Minibinder design against a Bacillota MpsC domain protein

The target was an MpsC domain-containing protein from Bacillota, annotated as part of a Na+-translocating membrane potential-generating system.

Target sequence: MSEADFEYQEKIRRLAVKIVKHYRGKGPENVKVKLDNESQITIEIKGILSSLSEILLKEGAADLVTEYWKVLKPYLERGFMEEMIETVGCRFSYSWRLCDLNHEGRSVIIQLNKSV

The site was mostly helical, with exposed hydrophobic side chains bordered by polar and acidic ones. The binder had 81 residues and three helices.

Starting binder sequence: SLEKLFEEAESSLSSSSKYSKLELLMFYGFVEYKEKIAELLEEAKKYSPDDPEYKEIMKKVEEVKSSIASSLSEELKKILQ

Here is the predicted structure of the unmutated complex.
């Protein structure tokens, strides 16, 4: 992996950390950035849920956490993508997917595709 | 344990943050959820899982979960507009 690729990955990783800190109040457990190819980037964020959301999951209220996430998600997407354009200088189409709340490691997968 | 959950929720919330208001709404929905579900589950203990009464109560449990989740969704949307 080239030094330029590493710096690019790191820039994206830091942005993901920044957005999570802003929303959650603390950094994520882990952020992985993969440059899949020239036009595709995959970001996995572990530990995106707030402390309250994690408590609610333990108490059997996963449907409340799901509804909260459904409403919050577009605002996080907009904020992140605005910062991506500013930071990286190009537009992406994207999809954000919260992994099954019943799975260990509760993650968001963000797939970005570079726009022409 | 509810006292500990409340203390954790208070410590995690900031009065100046938009996201803290959203979290507070989720917490209040959770309190209602626990109270109403606990009442229904206590009533269900009177019956066998095979009884029609038990099944009716468990159907009410799912309806209560859905109702609270829908109300939460509506309130969150109002704040985010």
């Amino acid at each position: 992996m080239s030094e330029a690729d590493f710096e690019y990955q790191e820039k994206i990783r830091r942005l993901a950390v920044k957005i999570v800190k802003h929303y959650r109040g603390k950094g994520p457990e882990n952020v992985k950035v993969k440059l899949d190819n020239e036009s595709q980037i995959t970001i996995e964020i572990k530990g995106i849920l707030s402390s309250l959301s994690e408590i609610l999951l333990k108490e059997g209220a996963a449907d409340l956490v799901t509804e909260y996430w459904k409403v919050l998600k577009p605002y996080l997407e907009r904020g992140f993508m605005e910062e991506m354009i500013e930071t990286v200088g190009c537009r992406f189409s994207y999809s954000w997917r919260l992994c099954d709340l019943n799975h260990e490691g509760r993650s968001v997968i963000i797939q970005l595709n570079k726009s022409v | 344990s509810l006292e500990k959950l409340f203390e954790e929720a208070e410590s995690s919330l900031s009065s100046s943050s938009k996201y803290s208001k959203l979290e507070l709404l989720m917490f209040y929905g959770f309190v209602e959820y626990k109270e109403k579900i606990a009442e229904l589950l206590e009533e269900a203990k009177k019956y066998s899982p095979d009884d029609p009464e038990y099944k009716e109560i468990m159907k009410k449990v799912e309806e209560v979960k859905s109702s609270i989740a829908s109300s939460l969704s509506e309130e969150l949307k109002k704040i985010l507009q």

The target's Leu52, Leu56, Leu64, Tyr68 and Val71 formed the hydrophobic surface, with Glu59, Asp63 and Glu67 alongside. The starting binder, which was the first lead, met them mainly through helices 2 and 3. All structures and effects on binding here were computed, not measured, and reflect a prediction model's assessment of the interface.

1. K65D reversed the charge of a helix 3 lysine that only grazed the target's Asp63. Following this replacement, the complex showed severely impaired predicted binding. The mutant could not be placed reliably on the target. Repulsion from Asp63 may have contributed, although losing the lysine could have mattered in itself.

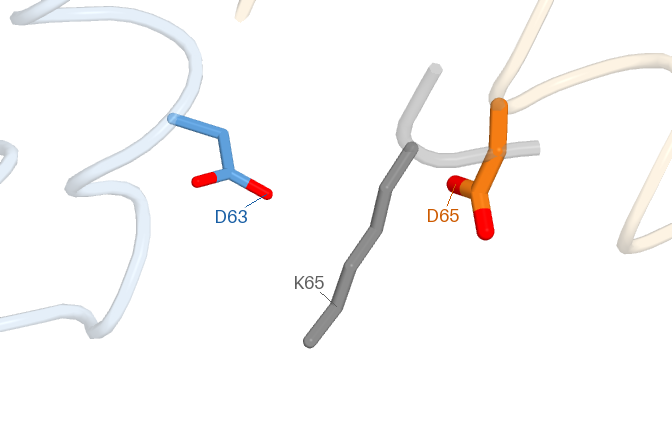
K65D beside target Asp63, with the old side chain in gray, the new one in orange and the target residue in blue. Each close-up shows one of several predicted models, with close polar atoms joined by dashes; the text follows the consensus of the predictions, so the two can differ.

2. Y19L in helix 2 was combined with L76I and L80M in helix 3. Tyr19 had rested against the target's His22, Tyr23 and Leu72, Leu76 against its Tyr68 and Val71, and Leu80 against its Val71 and Tyr75, with a backbone hydrogen bond to the latter. The mutant's predicted affinity decreased relative to the current lead. No dependable binding mode emerged. Leucine may have covered less surface than the tyrosine ring, but the three effects could not be separated.

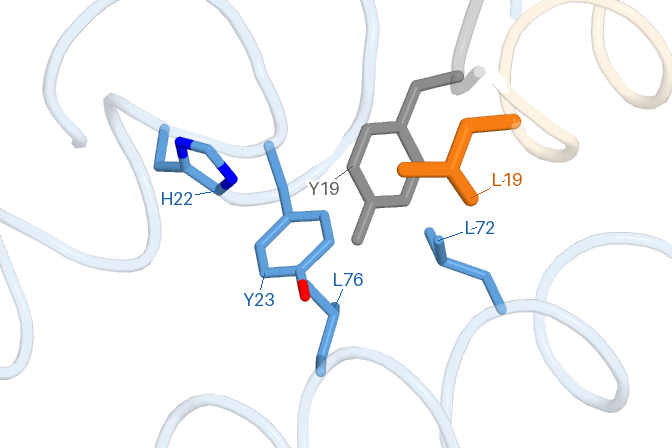
Y19L with target His22, Tyr23, Leu72 and Leu76.

3. Next came E23S in helix 2, where the glutamate had hydrogen-bonded to the target's Ser50 and Tyr68 and lain against Leu52 and Tyr68. It hurt predicted binding. The binder's placement became uncertain, plausibly because serine was too short to reach those partners.

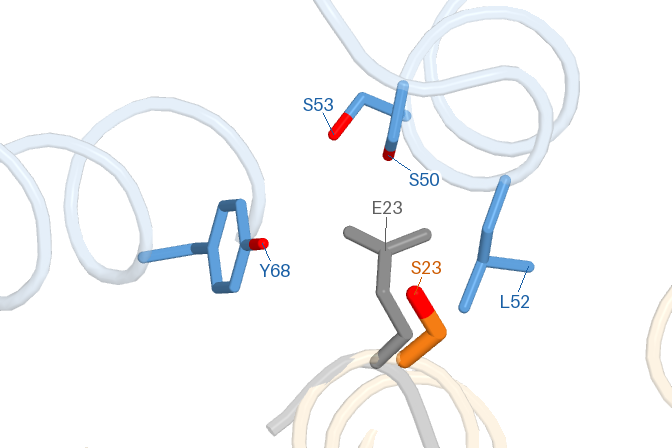
E23S with target Ser50, Leu52, Ser53 and Tyr68.

4. F27V, F30L and K34E changed helix 2 together. Phe27 had touched the target's Leu52, Phe30 had covered its Leu56, Glu59 and Ala61, and Lys34 had formed a salt bridge with its Glu59. With these in place, modelled binding was far weaker than for the current lead. No trustworthy complex formed. Reduced hydrophobic coverage and a new acid facing Glu59 were both possible causes.

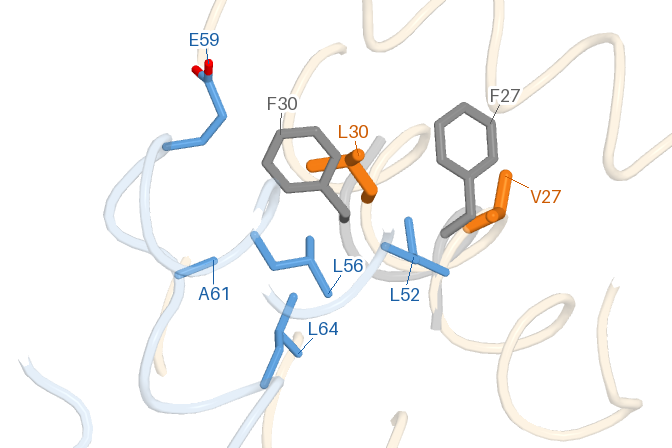
F30L and F27V with target Leu52, Leu56, Glu59, Ala61 and Leu64.

5. K65Y put an aromatic ring in place of the helix 3 lysine near the target's Asp63. Following this replacement, computed binding was greatly impaired, and the starting design remained the current lead. The new contacts were unresolved. Since neutral tyrosine fared like aspartate, repulsion could not explain both results. Lysine's positive charge may have suited this acidic edge despite little direct contact.

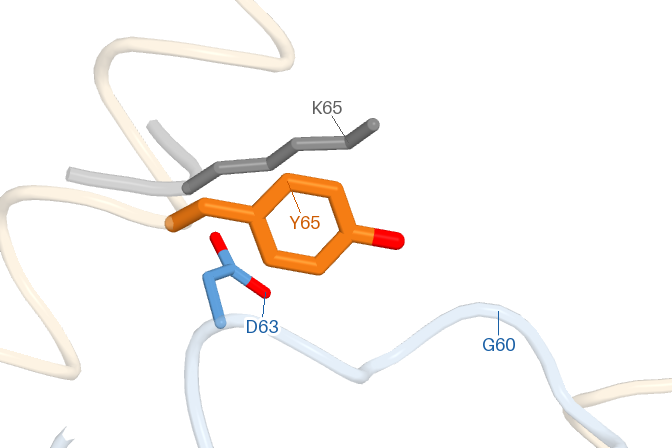
K65Y, overlaid on the earlier design's pose, with target Gly60 and Asp63.

6. S17D replaced a serine early in helix 2 that had no persistent target contact. The mutant's predicted affinity increased, and it became the current lead. Asp17 also stayed off the target, but the binder's Ser14 gained hydrogen bonds to the backbone of target His22 and Tyr23, and its Lys18 settled against target Tyr75. The bond from binder Glu23 to target Tyr68 was lost. Aspartate often stabilizes the start of a helix, so it may have helped position its neighbors.

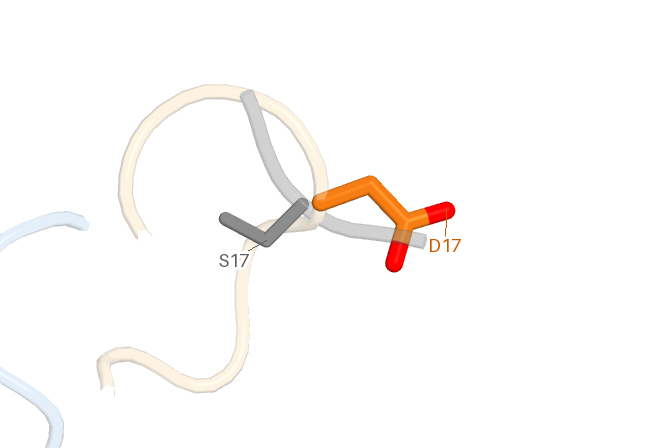
S17D, with no target residue near enough to draw.

7. L5K, Y33E and A69M altered helices 1, 2 and 3, respectively. Leu5 had contacted the target's Glu59, Tyr33 its Ala61 and Leu64, and Ala69 its Glu67. The combination badly hurt predicted binding and left the binder's position unclear. Trading an aromatic ring for a carboxylate over nonpolar residues was a plausible cost, though no replacement was tested alone.

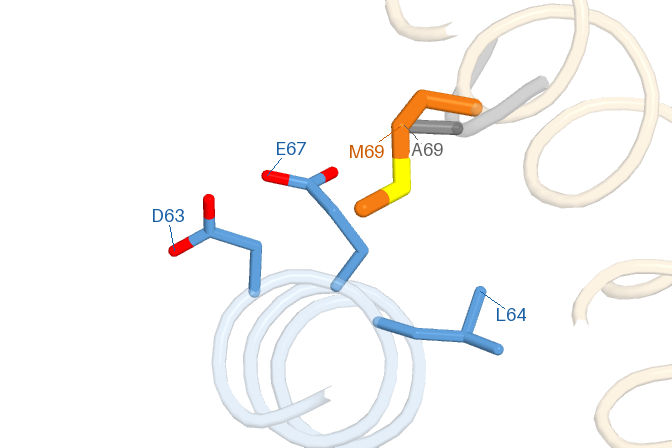
A69M with target Asp63, Leu64 and Glu67.

8. A38R introduced a long, charged side chain at a helix 2 position that had no regular contact with the target. With it in place, expected binding was weaker than for the current lead. The complex was poorly defined, and the contacts offered no explanation.

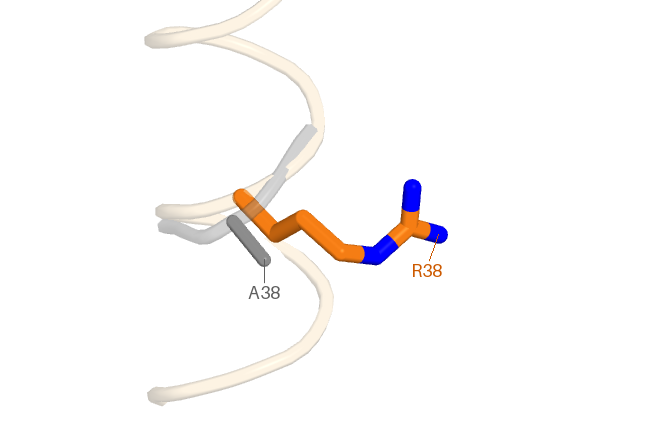
A38R, with no target residue within drawing range.

9. S73V replaced a helix 3 serine that brushed the target's Glu67 and Val71. Following this replacement, the complex showed sharply impaired predicted binding. No convincing arrangement was found. Branched valine may have crowded this close approach or fitted the helix poorly.

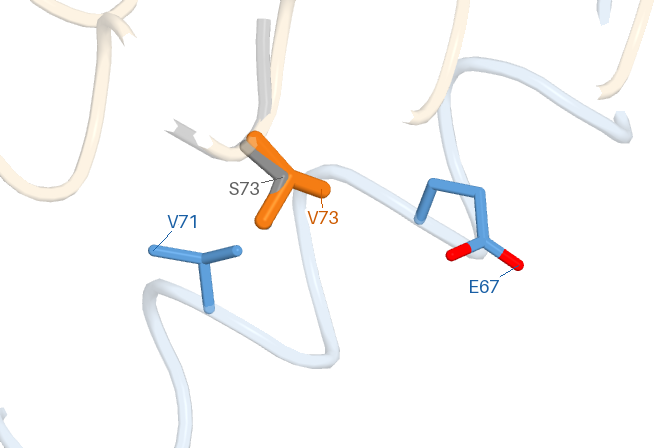
S73V with target Glu67 and Val71.

10. F27Y added a hydroxyl to the helix 2 ring that lay on the target's Leu52. The mutant's computed affinity decreased. Tyr27 only skimmed Leu52, binder Ser14 lost its bonds to the target backbone, and binder Leu5 left target Glu59. In exchange, binder Leu2 reached target Ile55, and binder Glu23 regained its bond to target Tyr68. The hydroxyl may have been awkward to accommodate beside leucine, shifting the binder.

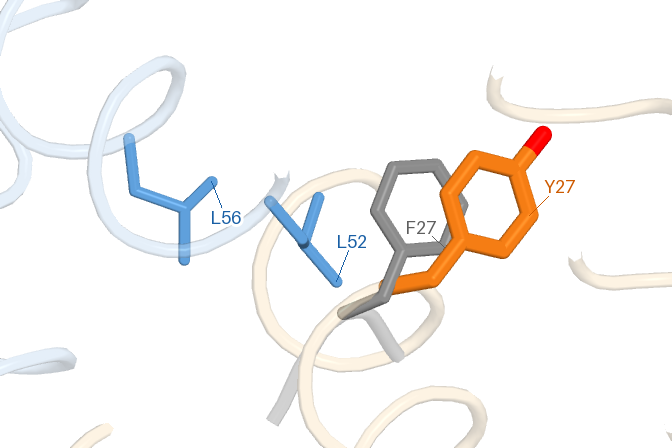
F27Y with target Leu52 and Leu56.

11. The next mutant joined E23R in helix 2 with I68V and L80A in helix 3. Glu23 had bonded to the target's Ser50 and touched its Leu52, Ile68 had grazed its Leu64, and Leu80 had covered its Val71 and Tyr75. The set greatly hurt modelled binding. New contacts could not be assigned. Losing the glutamate was a plausible cause, as with E23S, but trimming the hydrophobic side chains could also have contributed.

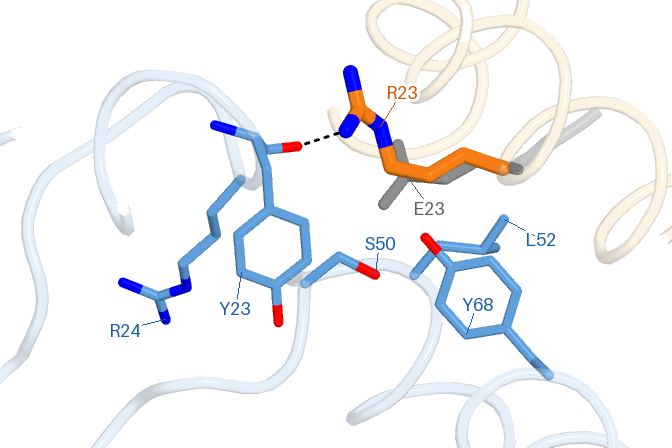
E23R with target Tyr23, Arg24, Ser50, Leu52 and Tyr68.

12. S20R replaced a helix 2 serine that lacked a stable target partner. With it in place, predicted binding was far stronger than for the current lead, and it was carried forward alongside S17D. Arg20 made no lasting target contact either. Elsewhere, binder Leu5 met target Ile55 and binder Glu23 recovered its bond to target Tyr68, while binder Ser14 lost its bond to the backbone of target Tyr23. These shifts did not readily explain so large a gain. Arginine may have steadied the binder's own Asp17 or Glu23, each about a helical turn away.

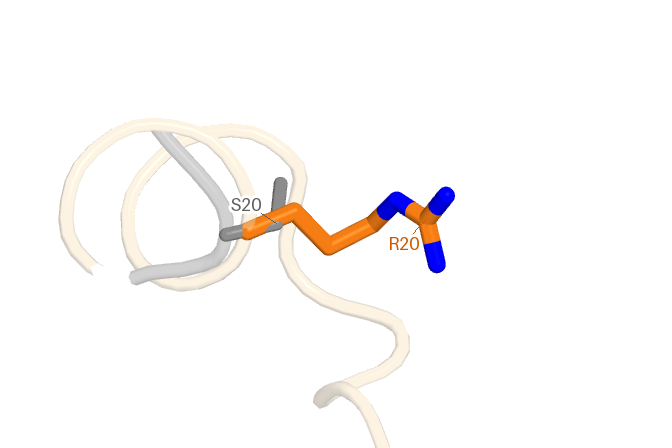
S20R, with no target residue close enough to show.

13. L25I, M26L and F27K changed consecutive helix 2 residues. Leu25 had made no consistent target contact, Met26 had nestled among the target's Leu52, Ser53, Leu56 and Tyr68, and Phe27 had touched its Leu52. Following these replacements, predicted binding improved, and the mutant became the current lead. Ile25 stayed off the target, Leu26 kept all of methionine's partners except Ser53, and Lys27 still lay against Leu52, presumably through its hydrocarbon stem. In helix 1, Phe6 gained contact with target Leu52 and Ile55, and Leu2 took over from Leu5 at target Glu59. Removing the ring at position 27 may have made room for Phe6, but the gain belonged to the set as a whole.

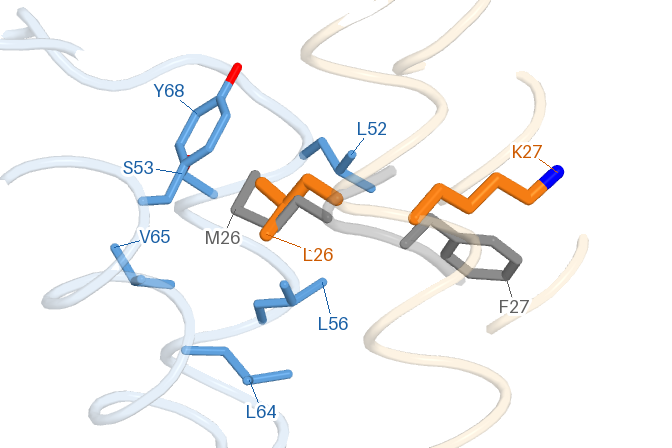
M26L and F27K with target Leu52, Ser53, Leu56, Leu64, Val65 and Tyr68.

14. S15L, E23D and L72I were tried together. Ser15, in the loop before helix 2, had no firm target contact. Glu23 in helix 2 had bonded to the target's Ser50 and Tyr68, and Leu72 in helix 3 had lightly touched its Leu64 and Tyr68. The mutant's predicted affinity fell steeply. Leu15 brushed target His22 and Ile72 met target Leu64, while Asp23 lay against target Leu52 without the former hydrogen bonds. Aspartate's shorter reach was a likely contributor, though it was not isolated.

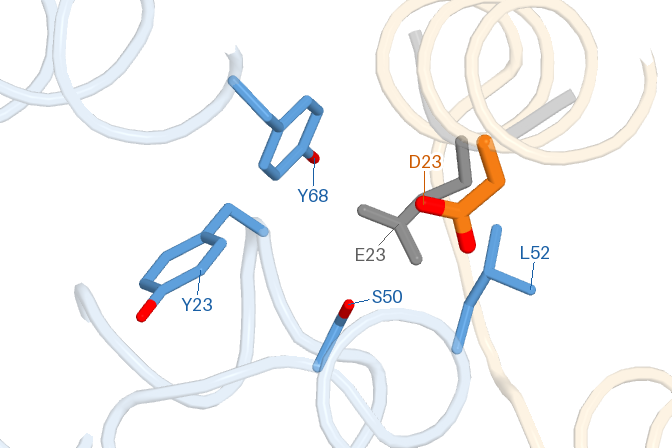
E23D with target Tyr23, Ser50, Leu52 and Tyr68.

15. Then came S14D, at the loop serine that hydrogen-bonded to the backbone of the target's His22. It hurt computed binding. Asp14 held no sustained contact with the target. A serine hydroxyl can donate a hydrogen bond to a backbone carbonyl and a carboxylate cannot, which may explain the loss.

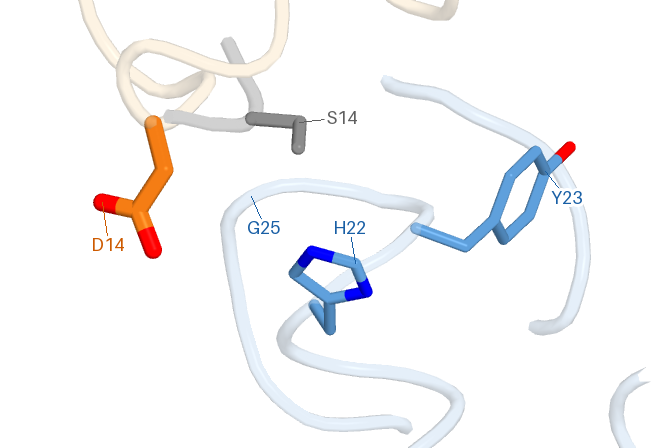
S14D with target His22, Tyr23 and Gly25.

16. F6L shrank the helix 1 residue that lay across the target's Leu52, Ile55 and Leu56. With it in place, predicted binding was about the same as for the current lead, which was kept. Leu6 touched only Ile55, suggesting that the ring's wider coverage added little.

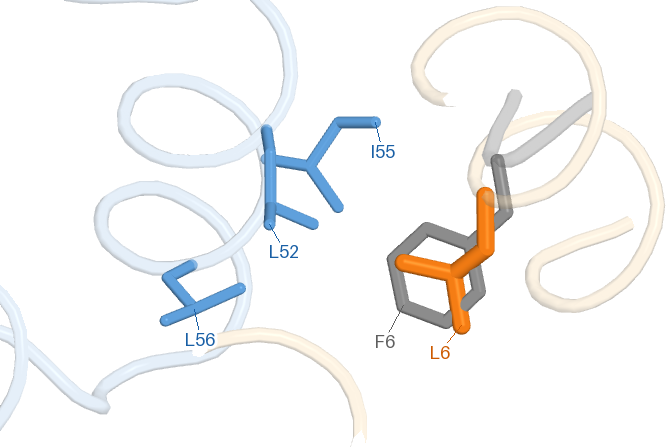
F6L with target Leu52, Ile55 and Leu56.

The best design overall was mutant 13, carrying S17D, S20R, L25I, M26L and F27K. Its interface was modelled with confidence, and its predicted binding was far better than that of the starting design.

Final binder sequence: SLEKLFEEAESSLSSSDKYRKLELILKYGFVEYKEKIAELLEEAKKYSPDDPEYKEIMKKVEEVKSSIASSLSEELKKILQ

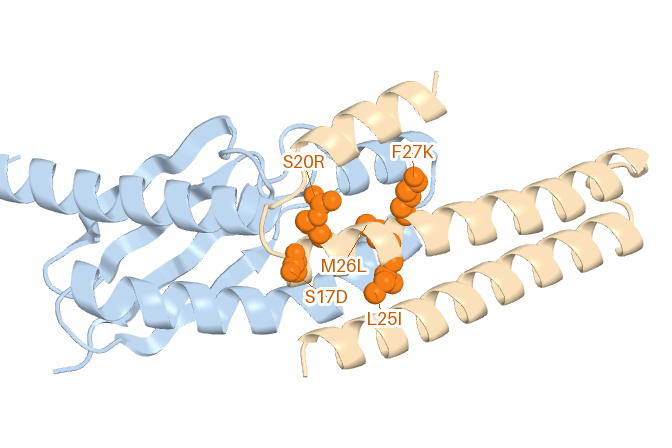
The final complex, with the target in pale blue, the binder in pale orange and side chains that differ from the start as orange spheres.

The predictions favored a binder whose helix 2 carried the interface: aromatic Tyr19 against the target's His22, Tyr23 and Leu72, aliphatic Leu22 and Leu26 around its Tyr68, and aromatic Phe30 and Tyr33 over its Leu56, Ala61 and Leu64. From helix 3, Leu76 and Leu80 covered the target's Val71. Support for these side chains came from contacts and combined replacements, so their individual importance remained uncertain. Among polar binder residues, the predictions favored glutamate at 23 to reach target Ser50 and Tyr68, serine at 14 for the target's His22 backbone, and lysine at 65 near the acidic edge. Binder Asp17 and Arg20 helped, apparently indirectly. Position 6 accepted phenylalanine or leucine, and position 27 accepted lysine when its neighbors also changed. The predictions argued against shortening Glu23, replacing Lys65 with aspartate or tyrosine, and placing aspartate at 14, tyrosine at 27, arginine at 38 or valine at 73.